# Side-chain preferences of a nanobody against the toxin RelE

A lysine stands out at the site studied here on RelE, an addiction module toxin from Bacteroidota. It projects from a helix beside a patch of aromatic and aliphatic residues, offering a binder both a charged tip and a hydrocarbon stem. All structures and binding outcomes below are computed predictions rather than measurements.

Target: MSFNINYTPFFEKEFKKLYKKHRSLKDDLNKLINQLAENPQAGESIGNDCYKIRMSISSKGKGKSGGARIITHVKFVNEKVFLVSIYDKSDISTIAEEQILIRLQNIK

Starting nanobody: QLQLVESGGGLVQAGGSMRLSCAASGTISNLRMGWHRQAPGKQRELVAKIWLFVPEYDDSVKGRFTISRDNTKNTVYLQMNSLKVEDTAVYYCAAARDDNAAPAYWGQGTQVTVSS

Computed backbone of the complex, before any changes:
């Protein structure tokens, strides 16, 4: 079963900012998207049908701390996975639950 | 079997604008969508592609053409501005399973003719 991958305006904005700094990010995300379509519950469950997935930023040099984190939301009935947030772990440690809930309000 | 149907082609004067549409028979949200063109006597070449929300363009059209998609309508667009005679070609919509895959589905094409 292959899930459809969708995204929020918040995710798009965050991705574009990181992409300017990390030219591999498109290829990195493409690999993750293919995995999510087949395994929509990938990552660590954080409640509200949301998951936190680690993603390497291939263009970062060795020895750089962390990669990106992606927050997803799964709508099983609709067979959709929404990309809610992406952030570089070296920039912030995590995204607040309240911010995640705000972003979910715009997902239908 | 995904079907792609292009529309919006025709005759336009150099310097003009034209918008092509590609209607898909099914869901395209997970697909890399793209536009290719083939001028008489030349090989088909990639013009623009869009994966998710990330577009990429051939250098010859960068700054003049814009690819976009509306996943709710299963439609892809190519906005062509500042058209040149060398943009004259048959334009094909194409879909691939991911950004790195060869196109798996093709439309029949729409003619774009740019007159001087």
């Amino acid at each position: 079963m292959s899930f459809n991958i969708n995204y929020t305006p918040f995710f798009e904005k965050e991705f574009k900012k990181l992409y300017k700094k990390h030219r591999s990010l498109k290829d990195d995300l493409n690999k993750l998207i293919n995995q999510l379509a087949e395994n929509p519950q990938a990552g660590e469950s954080i409640g509200n049908d949301c998951y936190k997935i680690r993603m390497s930023i291939s263009s970062k040099g060795k020895g750089k701390s962390g990669g990106a984190r992606i927050i997803t939301h799964v709508k099983f009935v609709n067979e959709k996975v929404f990309l809610v947030s992406i952030y570089d772990k070296s920039d912030i440690s995590t995204i607040a639950e309240e911010q995640i809930l705000i972003r979910l309000q715009n997902i239908k | 079997q995904l079907q792609l149907v292009e529309s919006g082609g025709g005759l336009v004067q150099a310097g003009g604008s034209m918008r092509l549409s590609c209607a898909a028979s099914g869901t395209i949200s997970n697909l890399r969508m793209g536009w290719h063109r083939q001028a008489p006597g030349k090989q088909r070449e990639l013009v623009a592609k869009i994966w998710l929300f990330v577009p990429e363009y051939d250098d010859s059209v960068k700054g003049r053409f814009t690819i976009s998609r509306d996943n709710t309508k299963n439609t892809v667009y190519l906005q062509m501005n500042s058209l040149k005679v060398e943009d004259t070609a048959v334009y094909y919509c194409a879909a691939a399973r991911d950004d790195n895959a060869a196109p798996a589905y093709w439309g029949q094409g729409t003619q774009v003719t740019v007159s001087s």

Numbering runs sequentially along each chain, without an antibody scheme. The lysine, target K26, initially forms salt bridges with binder E56 and D99. The binder's CDR2 loop covers the hydrophobic patch, while CDR1 meets the target strand at N4 and I5. Each trial mutates the best design so far and is compared with it.

## Trial 1: V54I

If the binder is given V54I, it is predicted to bind better. This CDR2 residue still rests against target F15 and K26, and neighbouring binder F53 gains contact with target K16. The extra carbon probably improves the hydrophobic fit. The mutation is carried forward.

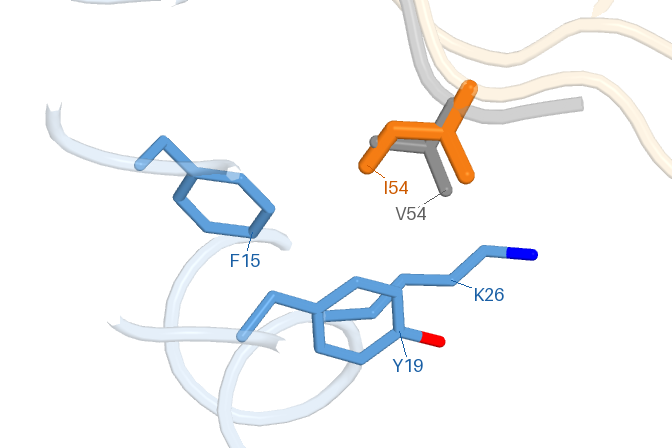
V54I beside target F15, Y19 and K26, with the old side chain gray, the new one orange and target residues blue. Here and below, any dashes link polar atoms that lie close in one sampled model; a bond that most other predictions lack is treated as absent in the text.

## Trial 2: N30I+F53K

For the binder carrying N30I+F53K, predicted association is strongly disfavored. Binder N30 had hydrogen-bonded to the backbone of target F3 and I5, and binder F53 had nestled among target Y7, F11, E12, F15 and K16. The variant cannot be placed reliably. Isoleucine lacks a hydrogen-bonding side chain and lysine brings charge to an aromatic patch, so either could be responsible.

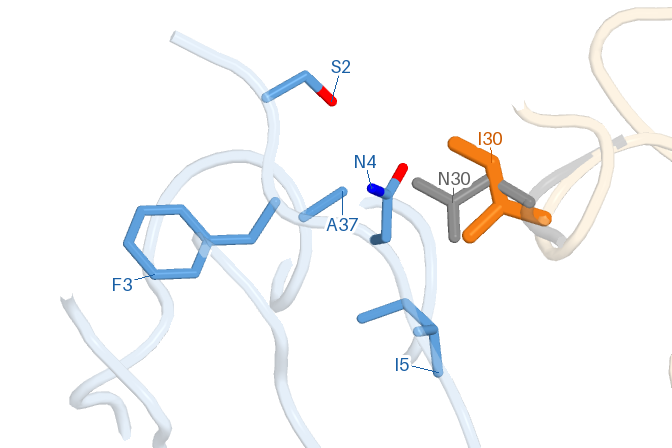
N30I laid onto the earlier design's pose, beside target F3, N4 and I5.

## Trial 3: F53L+I54Y

After F53L+I54Y, the binder is expected to hold the target far more loosely, and no dependable pose emerges. The pair removes a ring from the target's aromatic patch and adds a bulky one where isoleucine met target F15 and K26. Lost packing and crowding are both plausible causes.

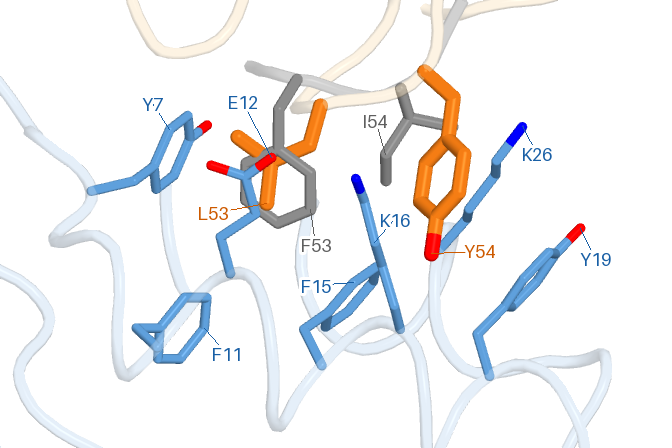
F53L+I54Y with target Y7, F11, F15, Y19 and K26.

## Trial 4: N30T

The predicted effect of N30T on binding is roughly neutral. Threonine still touches target I5 but gives up the hydrogen bonds to the target backbone. Binder S29 gains bonds to target N6 and the backbone of I5, which may compensate. The best design so far keeps its asparagine.

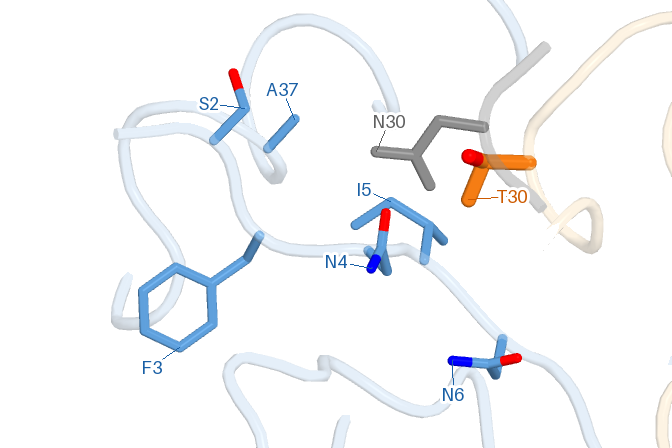
N30T beside target F3, N4, I5 and N6.

## Trial 5: S29I+F53M

Given S29I+F53M, the binder is expected to bind worse. Binder position 29 stays at the fringe of the interface. Methionine retains target Y7, F11 and F15 but loses E12 and K16, and binder N30 loses its bond to target F3. New hydrogen bonds to target Y7, from binder N71 and the L52 backbone, apparently do not make up the difference.

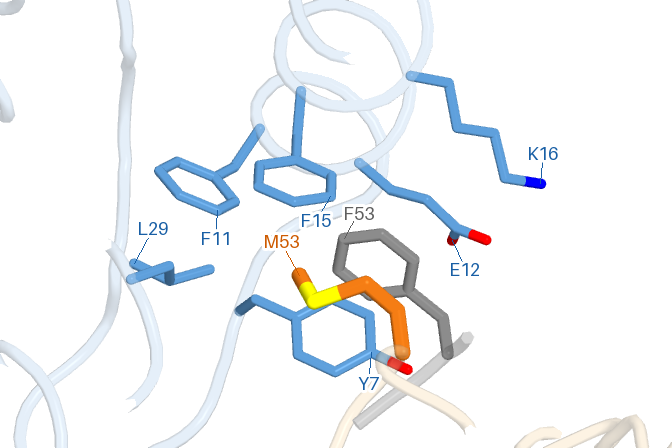
F53M among target Y7, F11, E12, F15 and K16.

## Trial 6: W51F+I54G

With W51F+I54G, computed association is heavily disfavored, leaving no credible pose. In CDR2, W51 had lain against target K26, L29, N30 and I33 and hydrogen-bonded to that asparagine. Phenylalanine is smaller and has no donor, while glycine strips away the side chain covering target F15. Both may leave gaps.

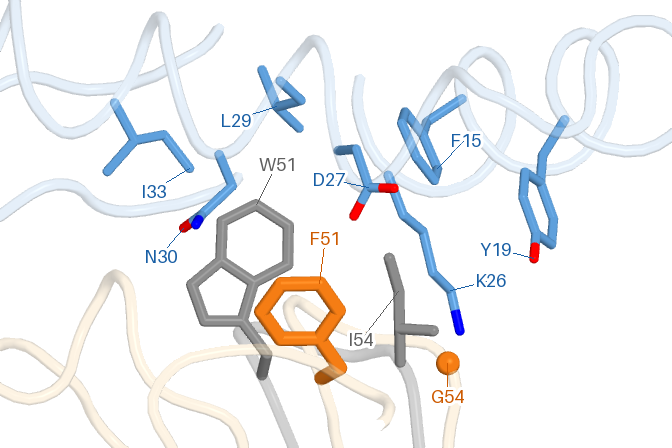
W51F+I54G with target F15, K26, L29, N30 and I33.

## Trial 7: T27V+F53M

After T27V+F53M, the modelled hold on the target is looser. Valine in CDR1 makes fuller contact with target N4, but binder N30 loses that contact and its bonds to the target backbone. Methionine misses target F11 and K16, although binder I54 reaches Y19. Both methionine variants cover less of the patch, suggesting that a flat ring fits better, though neither isolates F53M.

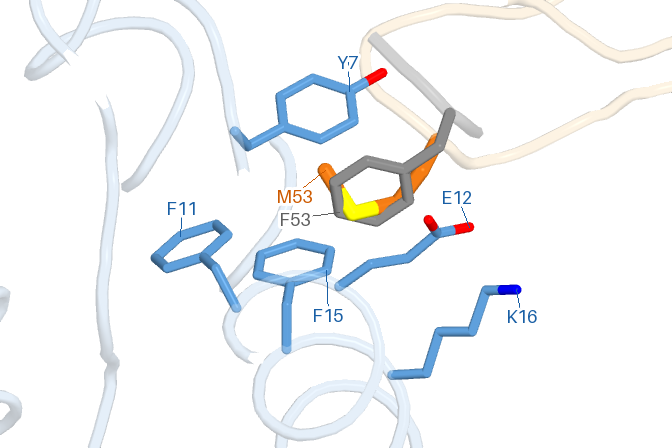
F53M beside target Y7, F11, E12, F15 and K16.

## Trial 8: T27S+A104S

With T27S+A104S, predicted binding moves upward. Serine hydrogen-bonds to target N4, which threonine only grazed, while position 104 in CDR3 has no lasting target contact before or after. The new bond is a possible explanation, but the two mutations are not separated here. Both are carried forward.

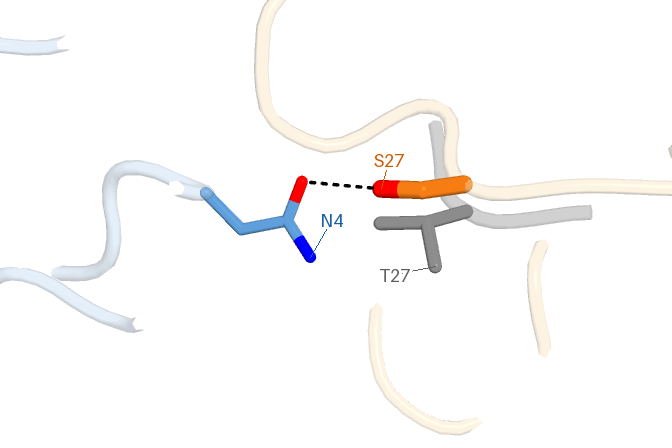
T27S beside target N4.

## Trial 9: S29T+E56Y

If the binder receives S29T+E56Y, it is predicted to bind far worse. Binder S29 had hydrogen-bonded to target N4, and E56 had paired with target K26. The pose now changes, with threonine against target Y7 and the new tyrosine bonded to target N30. Losing the salt bridge may unsettle the earlier arrangement, although S29T could contribute.

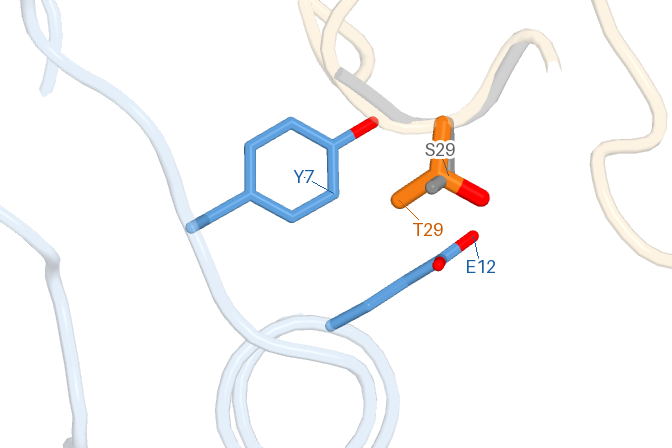
S29T near target Y7 and E12, with the old binder laid onto the new pose.

## Trial 10: W51G+D99P

For W51G+D99P, modelled association is much less favorable, and the binder's placement is uncertain. Glycine removes the broad ring that covered target L29 and I33. Proline removes a salt bridge to target K26 and may constrain CDR3. Their separate costs cannot be told apart.

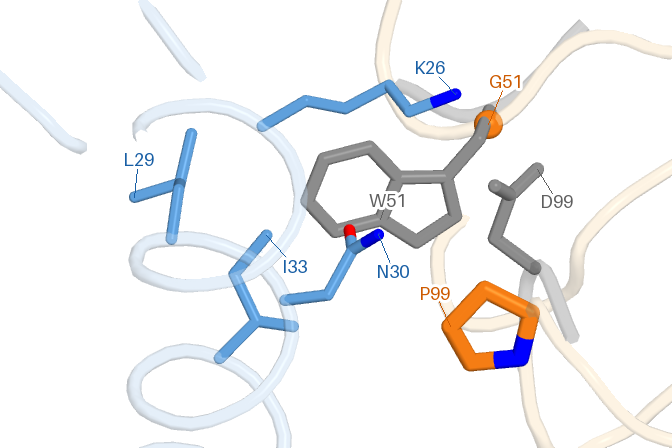
W51G+D99P with target K26, L29, N30 and I33.

## Trial 11: F53Q+D99S

After F53Q+D99S, the binder's predicted grip is far weaker. No trustworthy pose remains to explain why. Polar glutamine is presumably a poor substitute for the ring among target Y7, F11 and F15, and serine cannot reproduce the salt bridge to target K26.

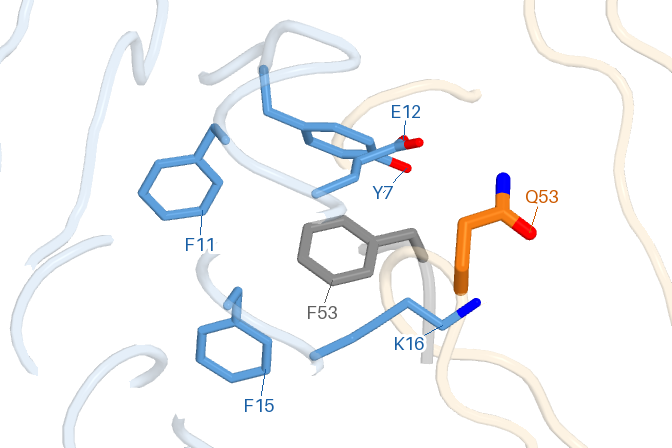
F53Q among target Y7, F11, E12, F15 and K16.

## Trial 12: I54L+D98E

For I54L+D98E, the computed direction of binding is downward. Leucine adds target K16 and Y19 to the contacts with F15 and K26. In CDR3, D98 had brushed target N30 and N34, whereas glutamate finds no steady partner, and binder D99 is no longer near the like charge of target D27. These mostly benign changes do not explain the decline.

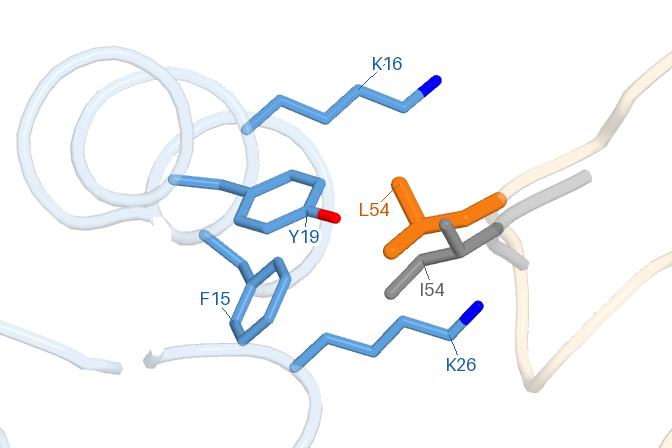
I54L beside target F15, K16, Y19 and K26.

## Trial 13: I54L+D99V

Given I54L+D99V, the binder is expected to bind far better. Leucine again spans target F15, K16, Y19 and K26. Valine gives up the salt bridge but lies against target K26 and N30, and it brings no negative charge near target D27. Binder W51 loses its hydrogen bond.

Nonpolar packing without repulsion may suit this spot better than an acid does. The contrast with trial 12 points to the CDR3 mutations, although leucine is never tested alone. I54L and D99V are both carried forward.

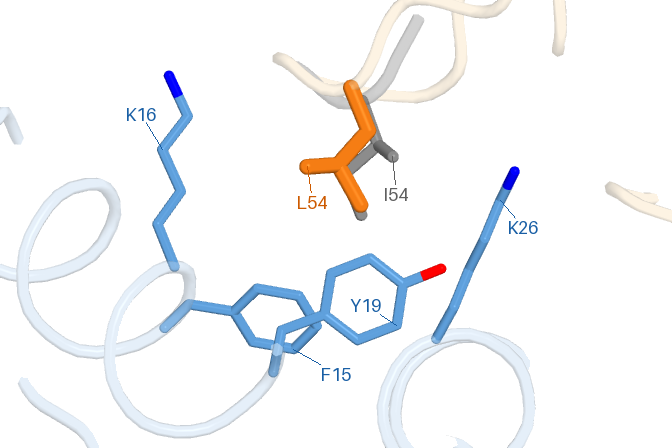
I54L with target F15, K16, Y19 and K26.

## Trial 14: W51L

For the binder carrying W51L, predicted association is strongly disfavored. Tryptophan had covered target K26, L29, N30 and I33, whereas leucine makes no persistent contact and the binder settles differently. Since this mutation stands alone, hydrophobicity by itself appears insufficient here.

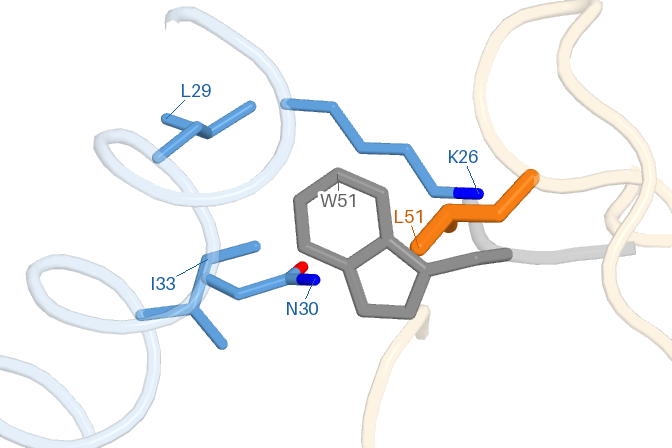
W51L with target K26, L29, N30 and I33.

## Trial 15: W51S

After W51S, the binder is computed to hold on far more loosely. The pose changes and serine merely skims target Y7. Tryptophan's hydrogen bond was already absent from the best design so far, so the loss probably reflects its broad packing surface.

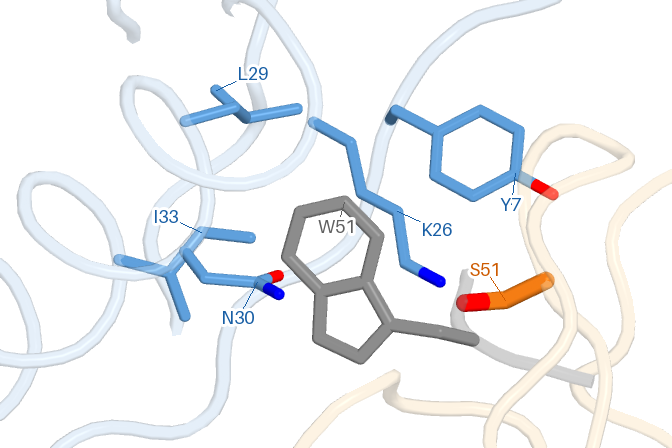
W51S with target Y7, K26, L29, N30 and I33.

## Trial 16: F53W+E56W

With F53W+E56W, predicted binding falls steeply, and no convincing pose is found. The larger ring at binder position 53 may crowd target Y7, F11 and F15, while E56W removes the remaining salt bridge to target K26. Either could account for the result.

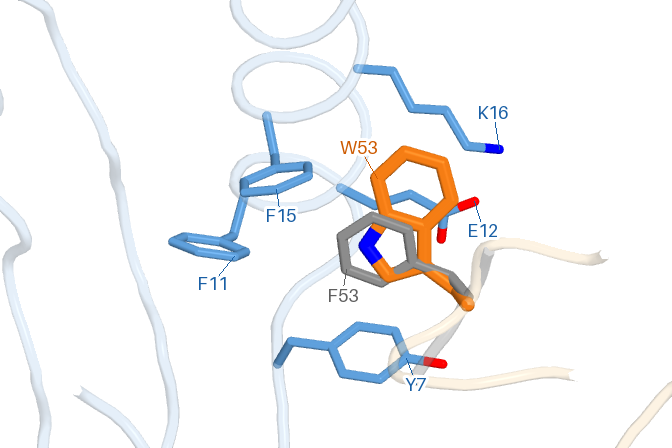
F53W laid onto the earlier design's pose, among target Y7, F11 and F15.

## Trial 17: S27T

If the binder is given S27T, it is predicted to bind about as well. The hydrogen bond to target N4 gives way to a glancing contact. That bond thus seems to matter little in this background, which casts doubt on it as the explanation for trial 8. Serine stays.

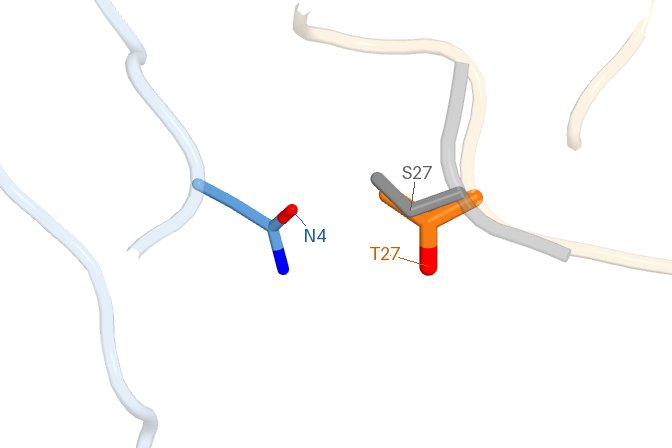
S27T beside target N4.

## What RelE wants from a binder

The best design overall differs from the start by T27S+V54L+D99V+A104S. It is predicted to bind far better than the start, with a confidently modelled interface.

Its sequence: QLQLVESGGGLVQAGGSMRLSCAASGSISNLRMGWHRQAPGKQRELVAKIWLFLPEYDDSVKGRFTISRDNTKNTVYLQMNSLKVEDTAVYYCAAARDVNAAPSYWGQGTQVTVSS

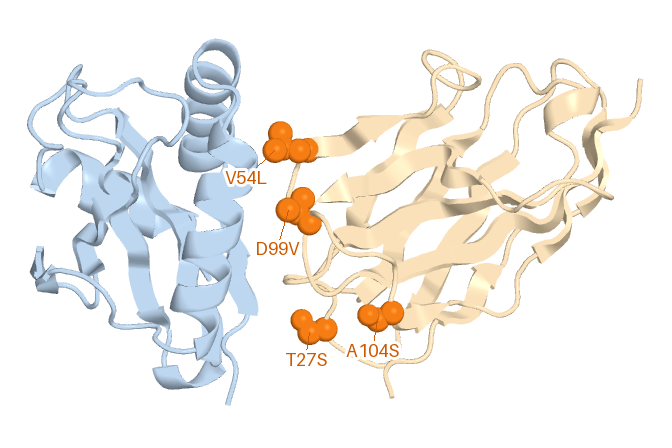
The whole final complex, with the target pale blue, the binder pale orange and side chains that differ from the start as orange spheres.

The predictions favor a hydrophobic CDR2 at the centre of the interface. The clearest requirement is tryptophan at binder position 51, lying across target K26, L29, N30 and I33. Beside it, binder L52 meets target Y7, L29 and I33, and phenylalanine at 53 fills the aromatic patch. Every variant replacing F53 fares worse, though always with a second mutation. Position 54 suits a large aliphatic residue: isoleucine, or leucine when accompanied by V99.

Around target K26, the favored arrangement pairs the charged tip with binder E56 and adds nonpolar contact from V99, with no acid at that position to face target D27. The rim is polar, with binder D98 bonding to target N30 and N34, and binder N100 to target D27. Along the target strand, CDR1 accepts serine or threonine at 27 and asparagine or threonine at 30. The predictions argue against shrinking W51 and, less conclusively, against replacing F53 or exchanging E56 for an aromatic residue.